# Fitting a helical minibinder to an XRE family transcriptional regulator

A protein surface that mixes hydrophobic, polar and charged groups sets a binder conflicting demands. Covering nonpolar atoms is favorable, but every polar group buried along with them loses its water and needs a new partner. Our target, an XRE family transcriptional regulator from Pseudomonadota, presents such a surface across its helices and loops.

The target sequence, which may be one domain of the protein: MSPVSELQQCPQGNPSARSLLAKNLIRLRKGKKWSQEDLALECGLHRTFVAHVERQARNISIDNIERLATAFGVPVHVLLTPQGNRTVTS

The starting minibinder, 92 residues long: SEAARRAVKRALDRLMDLFARLFDGVKGDEADREAEDFHNAVESVALDPNPDLEAARRRAERIYRRQEGLLPGESVRRIREAFEALLRALQQ

Here is the predicted structure of the unmutated complex.
């Protein structure tokens, strides 16, 4: 009988964590005037992978989040920090 | 060898577009891990300047076994064929 030792999080990862990642990727990528393919090239990922993350379709490892952050030259936490993506909530 | 790089790019795009399409409706933690693991495996081969193609093929065989638990066998066969096309392009 194995203990349930996984961290207590929402199933499939937290939707708001996926939303924060997706919105920050879109914001930073567009700030650089990059297509999804340009971002993918910068971080060594495929554009379909980038598209899935931006659509919040897949959970991804922290290692791949780090690769995305490195492509933008920002710390990992920037990709997960709210940036006022809702017009009225901040 | 610009032609060779374009051939690798085309094979990579076909493989990843096929995988994305076949895996799009497959949900769950296991599916998320498999989608990322497959992407990472393909990327490690495609970006390696001196890839060990036999090791890549052996790694892919383990990946296909996991995919058979998530996809119909026909889908896995199509993914395998597209991956082999990528490996052939990389031999150029």
């Amino acid at each position: 009988m194995s203990p349930v030792s996984e961290l207590q999080q929402c199933p499939q990862g937290n939707p708001s964590a996926r939303s924060l990642l997706a919105k920050n990727l879109i914001r930073l990528r567009k700030g650089k005037k990059w297509s999804q393919e340009d971002l993918a090239l910068e971080c060594g990922l495929h554009r379909t992978f980038v598209a899935h993350v931006e659509r919040q379709a897949r959970n991804i490892s922290i290692d791949n989040i780090e690769r995305l952050a490195t492509a933008f030259g920002v710390p990992v936490h920037v990709l997960l920090t709210p940036q006022g993506n809702r017009t009225v909530t901040s | 060898s610009e032609a060779a790089r374009r051939a690798v790019k085309r094979a990579l795009d076909r493989l990843m577009d096929l995988f994305a399409r076949l895996f799009d409706g497959v949900k769950g933690d296991e599916a998320d891990r498999e989608a990322e693991d497959f992407h990472n495996a393909v990327e490690s081969v495609a970006l390696d300047p001196n890839p060990d193609l036999e090791a890549a093929r052996r790694r892919a065989e383990r990946i296909y076994r996991r995919q058979e638990g998530l996809l119909p066998g026909e889908s896995v066969r199509r993914i395998r064929e597209a991956f082999e096309a990528l490996l052939r392009a990389l031999q150029q």

All structures and binding outcomes here are computed, and none has been measured. Each variant is made from, and compared with, the best design so far, called the parent sequence. Mutations are always in the binder, which at the outset has no reliably predicted position on the target.

## Asp29 to Leu

Changing Asp29 to Leu in helix 2 is predicted to be neutral. A negative charge gives way to a hydrophobic branch, but neither version of the binder can be placed on the target with confidence, so there are no contacts to interpret. The parent sequence keeps Asp29.

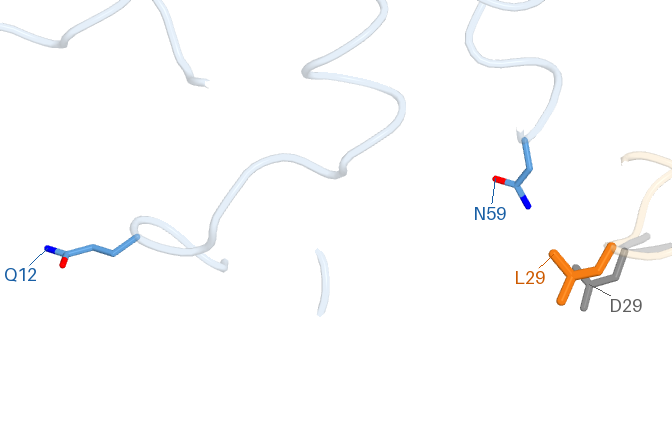
Asp29 to Leu, with the old side chain in gray, the new one in orange, and target residues Gln12 and Asn59 in blue. These views use one predicted model apiece and draw its polar contacts as dashes; a bond that most other predictions lack is treated as absent in the text.

## Leu12 to Phe

With Leu12 changed to Phe in helix 1, the binder is predicted to bind more weakly. The new side chain is still hydrophobic, though larger and flatter. The complex remains too uncertain to supply a structural reason, and Leu12 stays.

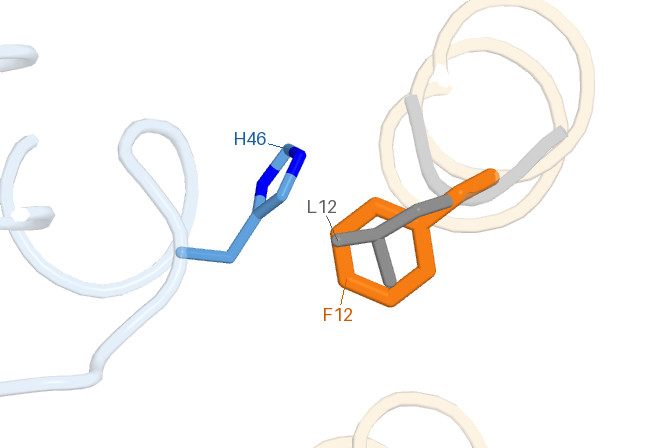
Leu12 to Phe, shown with target His46.

## Ala35 to Phe

Mutating Ala35 to Phe in helix 2 greatly improves the modelled interface. The binder now takes up a well-defined position, with the new ring resting against target Phe49, His52 and Arg58. Aromatic rings and the flat guanidinium group of arginine make good partners for a phenyl ring, which probably covers a surface that the methyl group of alanine cannot span. This variant becomes the parent sequence.

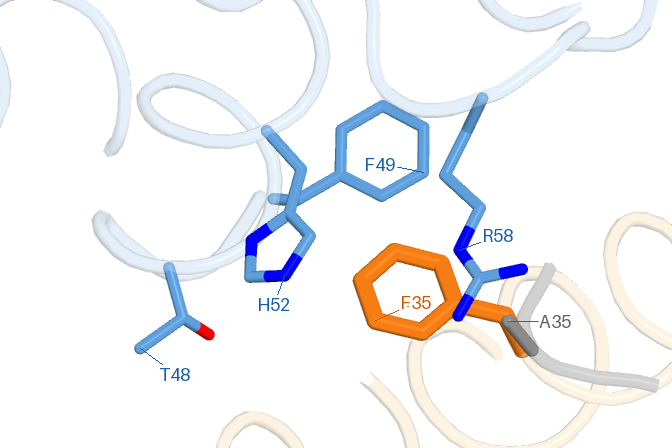
Ala35 to Phe, with target Thr48, Phe49, His52 and Arg58.

## Asn40 to Ser

Asn40 to Ser, in helix 2, is predicted to be deleterious. The asparagine only grazes target Leu45, Asn64 and Arg67, and the shorter serine keeps no consistent contact at all. Reach may matter here, although such faint contacts are a thin explanation. Asn40 is retained.

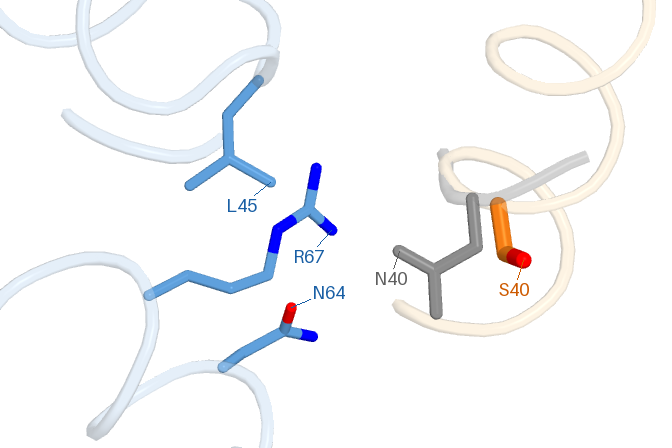
Asn40 to Ser, with target Leu45, Asn64 and Arg67.

## His39 to Asn

The modelled interface deteriorates when His39, also in helix 2, becomes Asn. Histidine hydrogen-bonds to target Thr48 and lies against target Phe49, whereas asparagine preserves only the packing. An amide can sometimes stand in for an imidazole, but here it apparently lacks the necessary length or geometry. The parent sequence is unchanged.

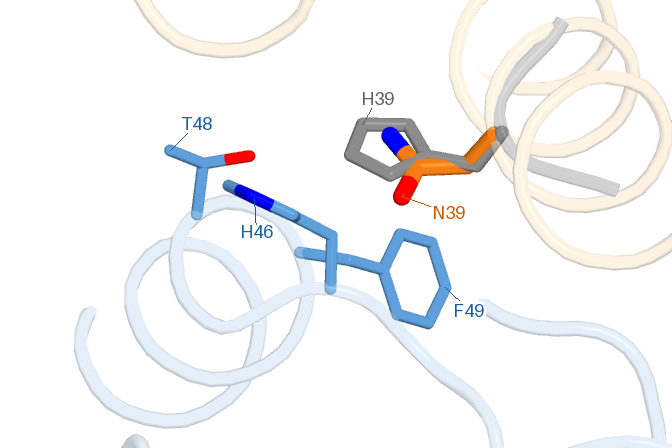
His39 to Asn, with target His46, Thr48 and Phe49.

## Glu36 to Asp and Glu43 to Met

A variant combining Glu36 to Asp and Glu43 to Met, both in helix 2, is predicted to bind more tightly. Asp36 loses touch with target Phe49 but still packs against Ile60 and Ser61, and it keeps the hydrogen bonds to Asn64 and to the side chain and backbone of Ser61. Met43 lies on target Leu45 and His46, as the glutamate does, but gives up a hydrogen bond to the His46 backbone.

Binder His39 now bonds to that backbone in place of target Thr48 and gains contact with Leu45. Methionine is plausibly a better neighbor for leucine than a carboxylate is, but this comparison cannot apportion the gain. Both mutations enter the parent sequence.

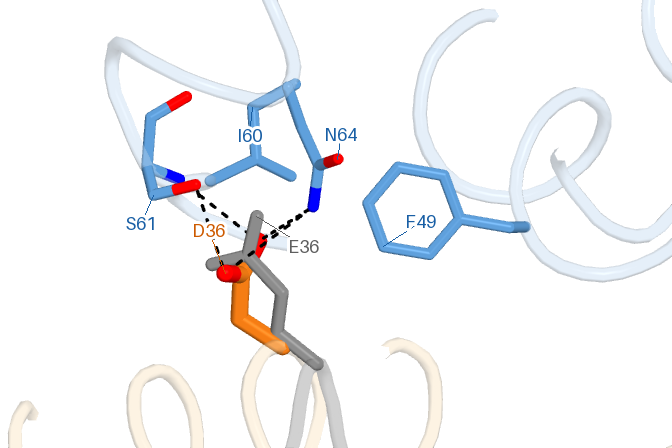
Glu36 to Asp, with target Phe49, Ile60, Ser61 and Asn64.

## Asp17 to Lys and Phe35 to Val

Together, Asp17 to Lys and Phe35 to Val are predicted to be strongly deleterious. Asp17, in helix 1, forms a salt bridge with target Arg47, and lysine instead sets a positive charge beside that arginine. Val35 still meets target Arg58 but falls short of Phe49 and His52, while binder Phe23 loses its packing against Arg58. Repulsion and lost aromatic contact could both contribute, and neither mutation is kept.

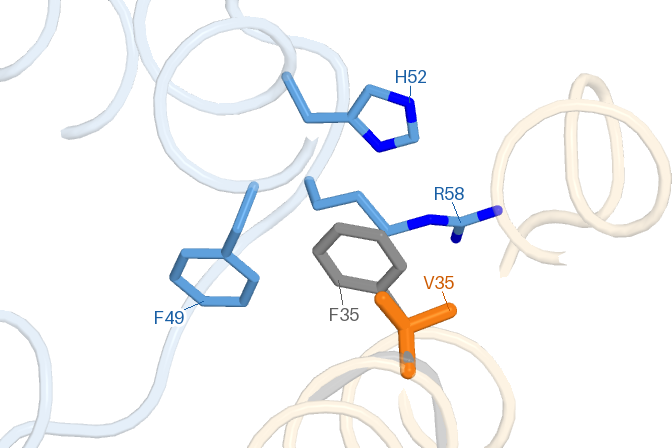
Phe35 to Val, with target Phe49, His52 and Arg58.

## Ala20 to Thr and Leu47 to Phe

Weaker binding is predicted for Ala20 to Thr in helix 1 paired with Leu47 to Phe in helix 2. Where alanine simply rests on target Thr48, threonine hydrogen-bonds to it and also reaches target His52. Position 47 covers target Gly44 with either side chain. Binder Phe23 again loses its packing against target Arg58, so the added bulk may disturb the fit elsewhere. The pair is set aside.

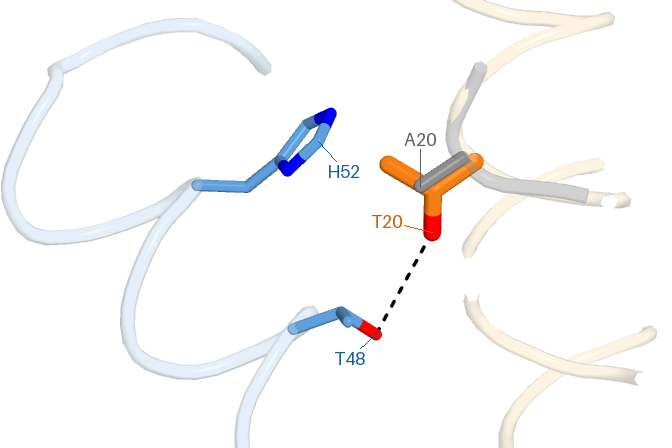
Ala20 to Thr, with target Thr48 and His52.

## Asp17 to Ser and Phe35 to Ser

Changing both Asp17 and Phe35 to Ser makes the modelled interface deteriorate sharply. Ser17 merely brushes target Arg47 and Thr48, leaving no salt bridge. Ser35 keeps contact with target Arg58 but loses Phe49 and His52. No positive charge is introduced this time, which suggests that removing these interactions is costly even without repulsion. The share due to each position is unresolved, and both parent residues stay.

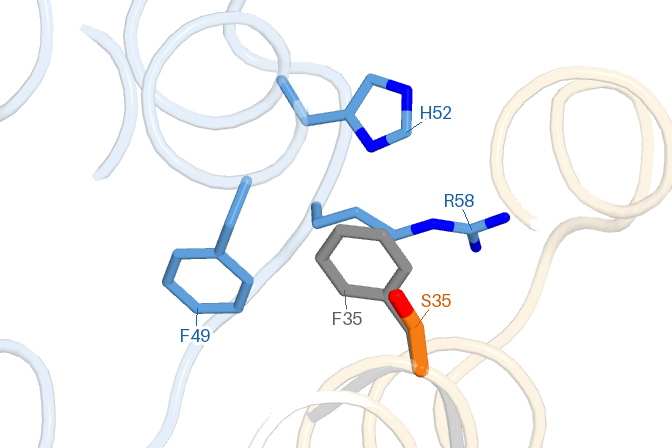
Phe35 to Ser, with target Phe49, His52 and Arg58.

## Asn40 to Leu and Met43 to Leu

The variant carrying Asn40 to Leu and Met43 to Leu is predicted to bind far more weakly. In the current parent sequence, Asn40 hydrogen-bonds to target Asn64. Leucine has no polar group to do so and only skims target Arg67. Leu43 holds on to target Leu45 but loses His46, perhaps because a branched chain cannot extend as methionine does.

Nearby, binder His39 returns to target Thr48, giving up Leu45 and the His46 backbone, and binder Asp36 stops packing against target Ser61. Extra leucines seem a poor exchange for this network, and they are not adopted.

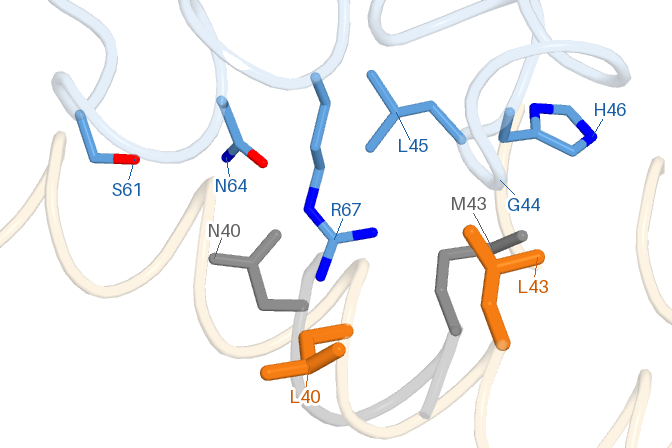
Met43 to Leu and Asn40 to Leu, with target Gly44, Leu45, His46, Ser61, Asn64 and Arg67.

## Ala20 to Leu and Phe35 to Tyr

Ala20 to Leu combined with Phe35 to Tyr is predicted to be deleterious. Leu20 keeps the contact with target Thr48 and adds His52. Tyr35 preserves the packing against target Phe49, His52 and Arg58 and adds a hydrogen bond to His52. These contacts do not explain the loss, though crowding or the cost of burying a hydroxyl might. Ala20 and Phe35 remain.

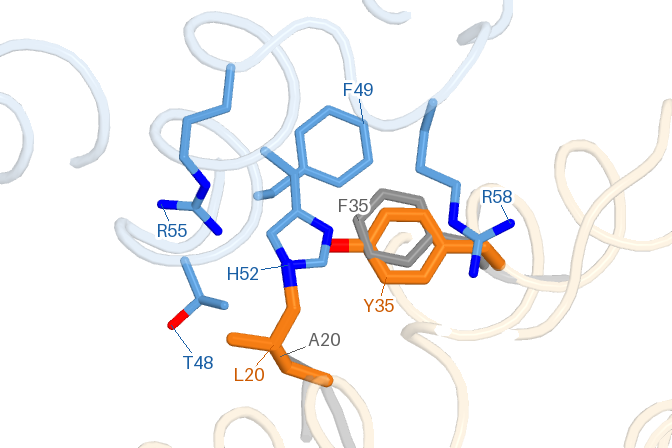
Phe35 to Tyr and Ala20 to Leu, with target Thr48, Phe49, His52, Arg55 and Arg58.

## Asp13 to Lys and Asp17 to Asn

Much weaker binding is predicted when Asp13 becomes Lys and Asp17 becomes Asn, a turn apart on helix 1. Asp13 hydrogen-bonds to target His46, which lysine hardly contacts. Asn17 trades the salt bridge with target Arg47 for a hydrogen bond to Thr48. Binder Asp32 gains a hydrogen bond to target Asn59, apparently too little to offset the loss of the acidic pair. Both aspartates are retained.

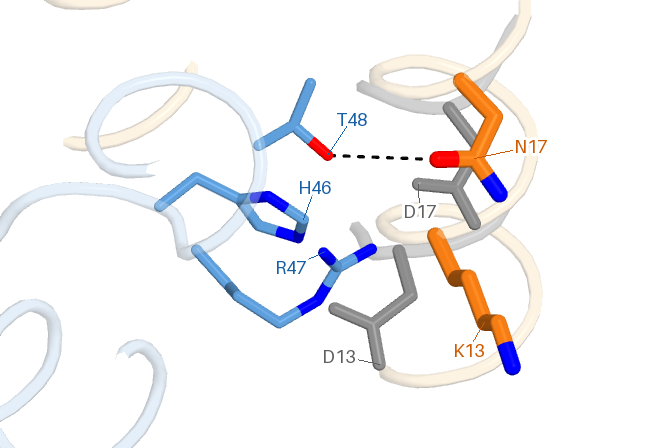
Asp17 to Asn and Asp13 to Lys, with target His46, Arg47 and Thr48.

## Lys9 to Tyr and Asn40 to Asp

With Lys9 to Tyr in helix 1 and Asn40 to Asp in helix 2, the modelled interface deteriorates severely. The salt bridge from Lys9 to target Glu37 disappears, and tyrosine finds no lasting partner. Asp40 loses the hydrogen bond to target Asn64 and only grazes Arg67, while binder Asp36 no longer packs against target Ser61. Aspartate resembles asparagine in shape but lacks its hydrogen-bond donor, which may be part of the cost. Neither mutation goes forward.

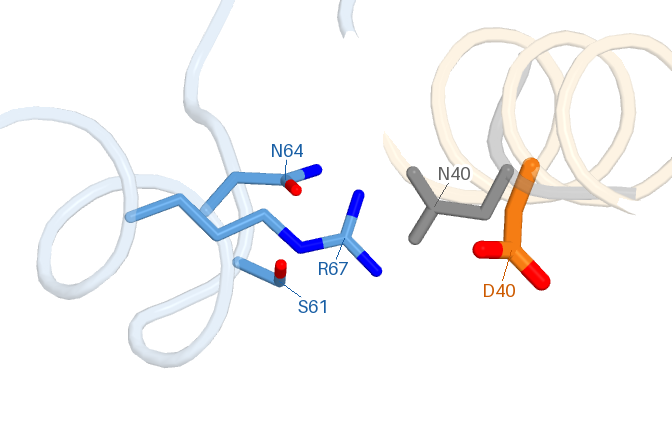
Asn40 to Asp, with target Ser61, Asn64 and Arg67.

## Lys27 to Trp and Met43 to Trp

Mutating both Lys27 and Met43 to Trp is predicted to be highly deleterious. In the parent sequence, Lys27 sits in a loop at the fringe of target Arg58, and Met43 lies against target Leu45 and His46. The variant has no dependable binding arrangement. A rigid indole may be too large for position 43, but there are no new contacts to check this against. The variant is dropped.

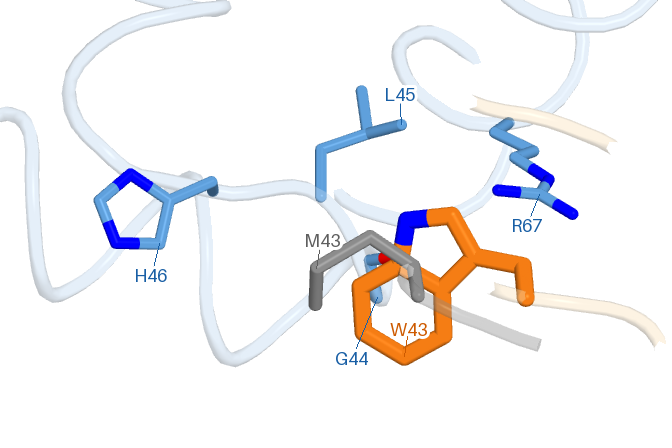
Met43 to Trp, with target Gly44, Leu45, His46 and Arg67.

## Asp13 to Asn and Asn40 to Gln

The binder with Asp13 to Asn and Asn40 to Gln is predicted to bind much more weakly. Asn13 still hydrogen-bonds to target His46, though without a charge. The longer Gln40 loses the bond to target Asn64 and scarcely meets Arg67. Binder Asp36 also loses its packing and backbone hydrogen bond at target Ser61, while binder Asp24 gains a salt bridge to target Arg55. Even conservative mutations seem able to upset this polar network, and the parent sequence stands.

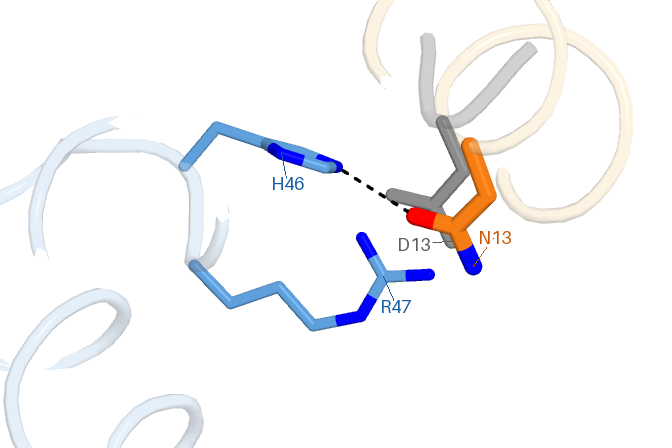
Asp13 to Asn, with target His46 and Arg47.

## Leu12 to Tyr and Asp13 to Leu

A large deterioration of the modelled interface follows Leu12 to Tyr together with Asp13 to Leu. Both parent residues engage target His46, Leu12 by packing and Asp13 by a hydrogen bond. The mutated binder can no longer be positioned reliably. Added bulk and the loss of a polar partner are both possible causes, and neither mutation is kept.

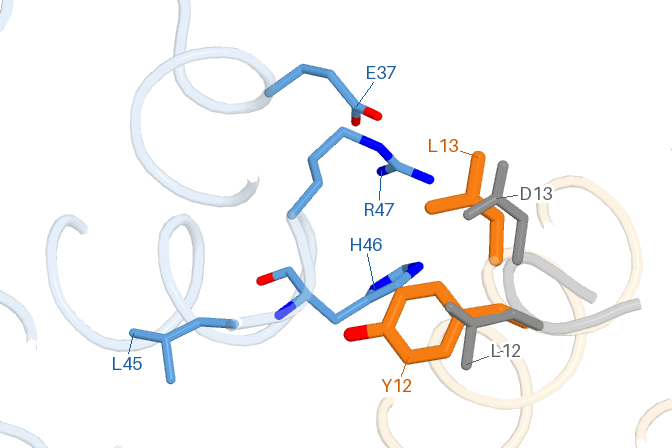
Leu12 to Tyr and Asp13 to Leu, laid onto the earlier design's pose, with target Glu37, Leu45, His46 and Arg47.

## Leu12 to Ala and Asp36 to Glu

Leu12 to Ala combined with Asp36 to Glu is predicted to be beneficial. Alanine gives up most of the leucine's contact with target His46. Glu36, which restores the starting residue, keeps the packing against target Ile60 and Ser61 and the hydrogen bonds to Ser61 and Asn64, and it reaches Phe49 again. The extra packing may help, as may a smaller residue beside His46, but this variant does not separate them. It becomes the parent sequence.

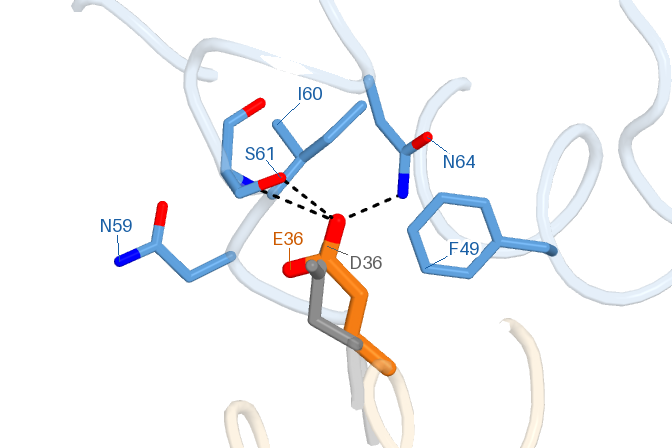
Asp36 to Glu, with target Phe49, Asn59, Ile60, Ser61 and Asn64.

## Glu36 to Asp

Made alone, Glu36 to Asp gives a variant that is predicted to bind more weakly. The hydrogen bonds to target Ser61 and Asn64 survive, but contact with target Phe49 is lost. Elsewhere, target Arg47 gains a salt bridge with binder Asp13 and comes close to the like charge of binder Lys9.

This comparison isolates position 36 and favors glutamate in this background, probably because its extra methylene allows packing against the aromatic ring while the carboxylate holds its partners. Glu36 stays.

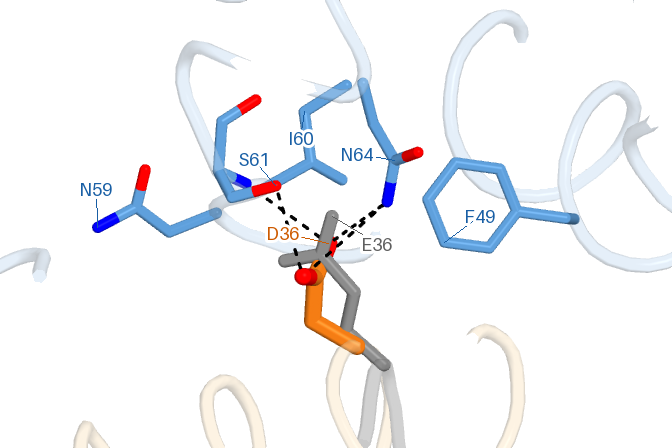
Glu36 to Asp, with target Phe49, Asn59, Ile60, Ser61 and Asn64.

## The final design

The best design is the variant made by Leu12 to Ala and Asp36 to Glu: SEAARRAVKRAADRLMDLFARLFDGVKGDEADREFEDFHNAVMSVALDPNPDLEAARRRAERIYRRQEGLLPGESVRRIREAFEALLRALQQ

It is predicted to bind far more tightly than the starting design, with a confidently modelled interface. Its net mutations are Leu12 to Ala, Ala35 to Phe and Glu43 to Met, of which only Ala35 to Phe is assessed on its own.

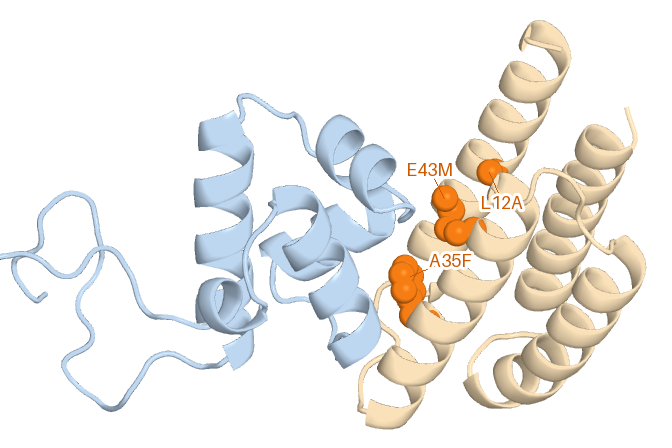
The whole final complex, with the target in pale blue, the binder in pale orange, and side chains that differ from the start as orange spheres.

## What this target wants from a binder

On helix 2, the predictions favor phenylalanine at position 35, against target Phe49, His52 and Arg58. They favor glutamate at 36, long enough to touch target Phe49 while bonding to Ser61 and Asn64, and asparagine at 40, also bonding to Asn64. Histidine at 39 and flexible methionine at 43 cover target Leu45 and His46, with binder Leu47 resting on target Gly44.

On helix 1, the favored pattern is polar complementarity: Lys9 pairs with target Glu37, Asp13 with target His46, and Asp17 with target Arg47. Alanine suffices at 12 and 20. Other modelled contacts are untested by mutation: binder Met16 lies on target His46, binder Phe23 and Val26 offer backbone hydrogen bonds to target Arg58, and binder Asp32 forms salt bridges with target Arg18 and Arg58.

The predictions disfavor shortening residues 36, 39 or 40 and placing an aromatic ring at 12. Paired mutations, where blame is less certain, also argue against removing the interface charges of helix 1, enlarging residues 20 and 47, replacing Phe35 with a small residue or tyrosine, replacing Asn40 with even a close relative, and putting leucine or tryptophan at 43. Overall, the modelled site favors a fitted aromatic center surrounded by polar groups of matching length and charge.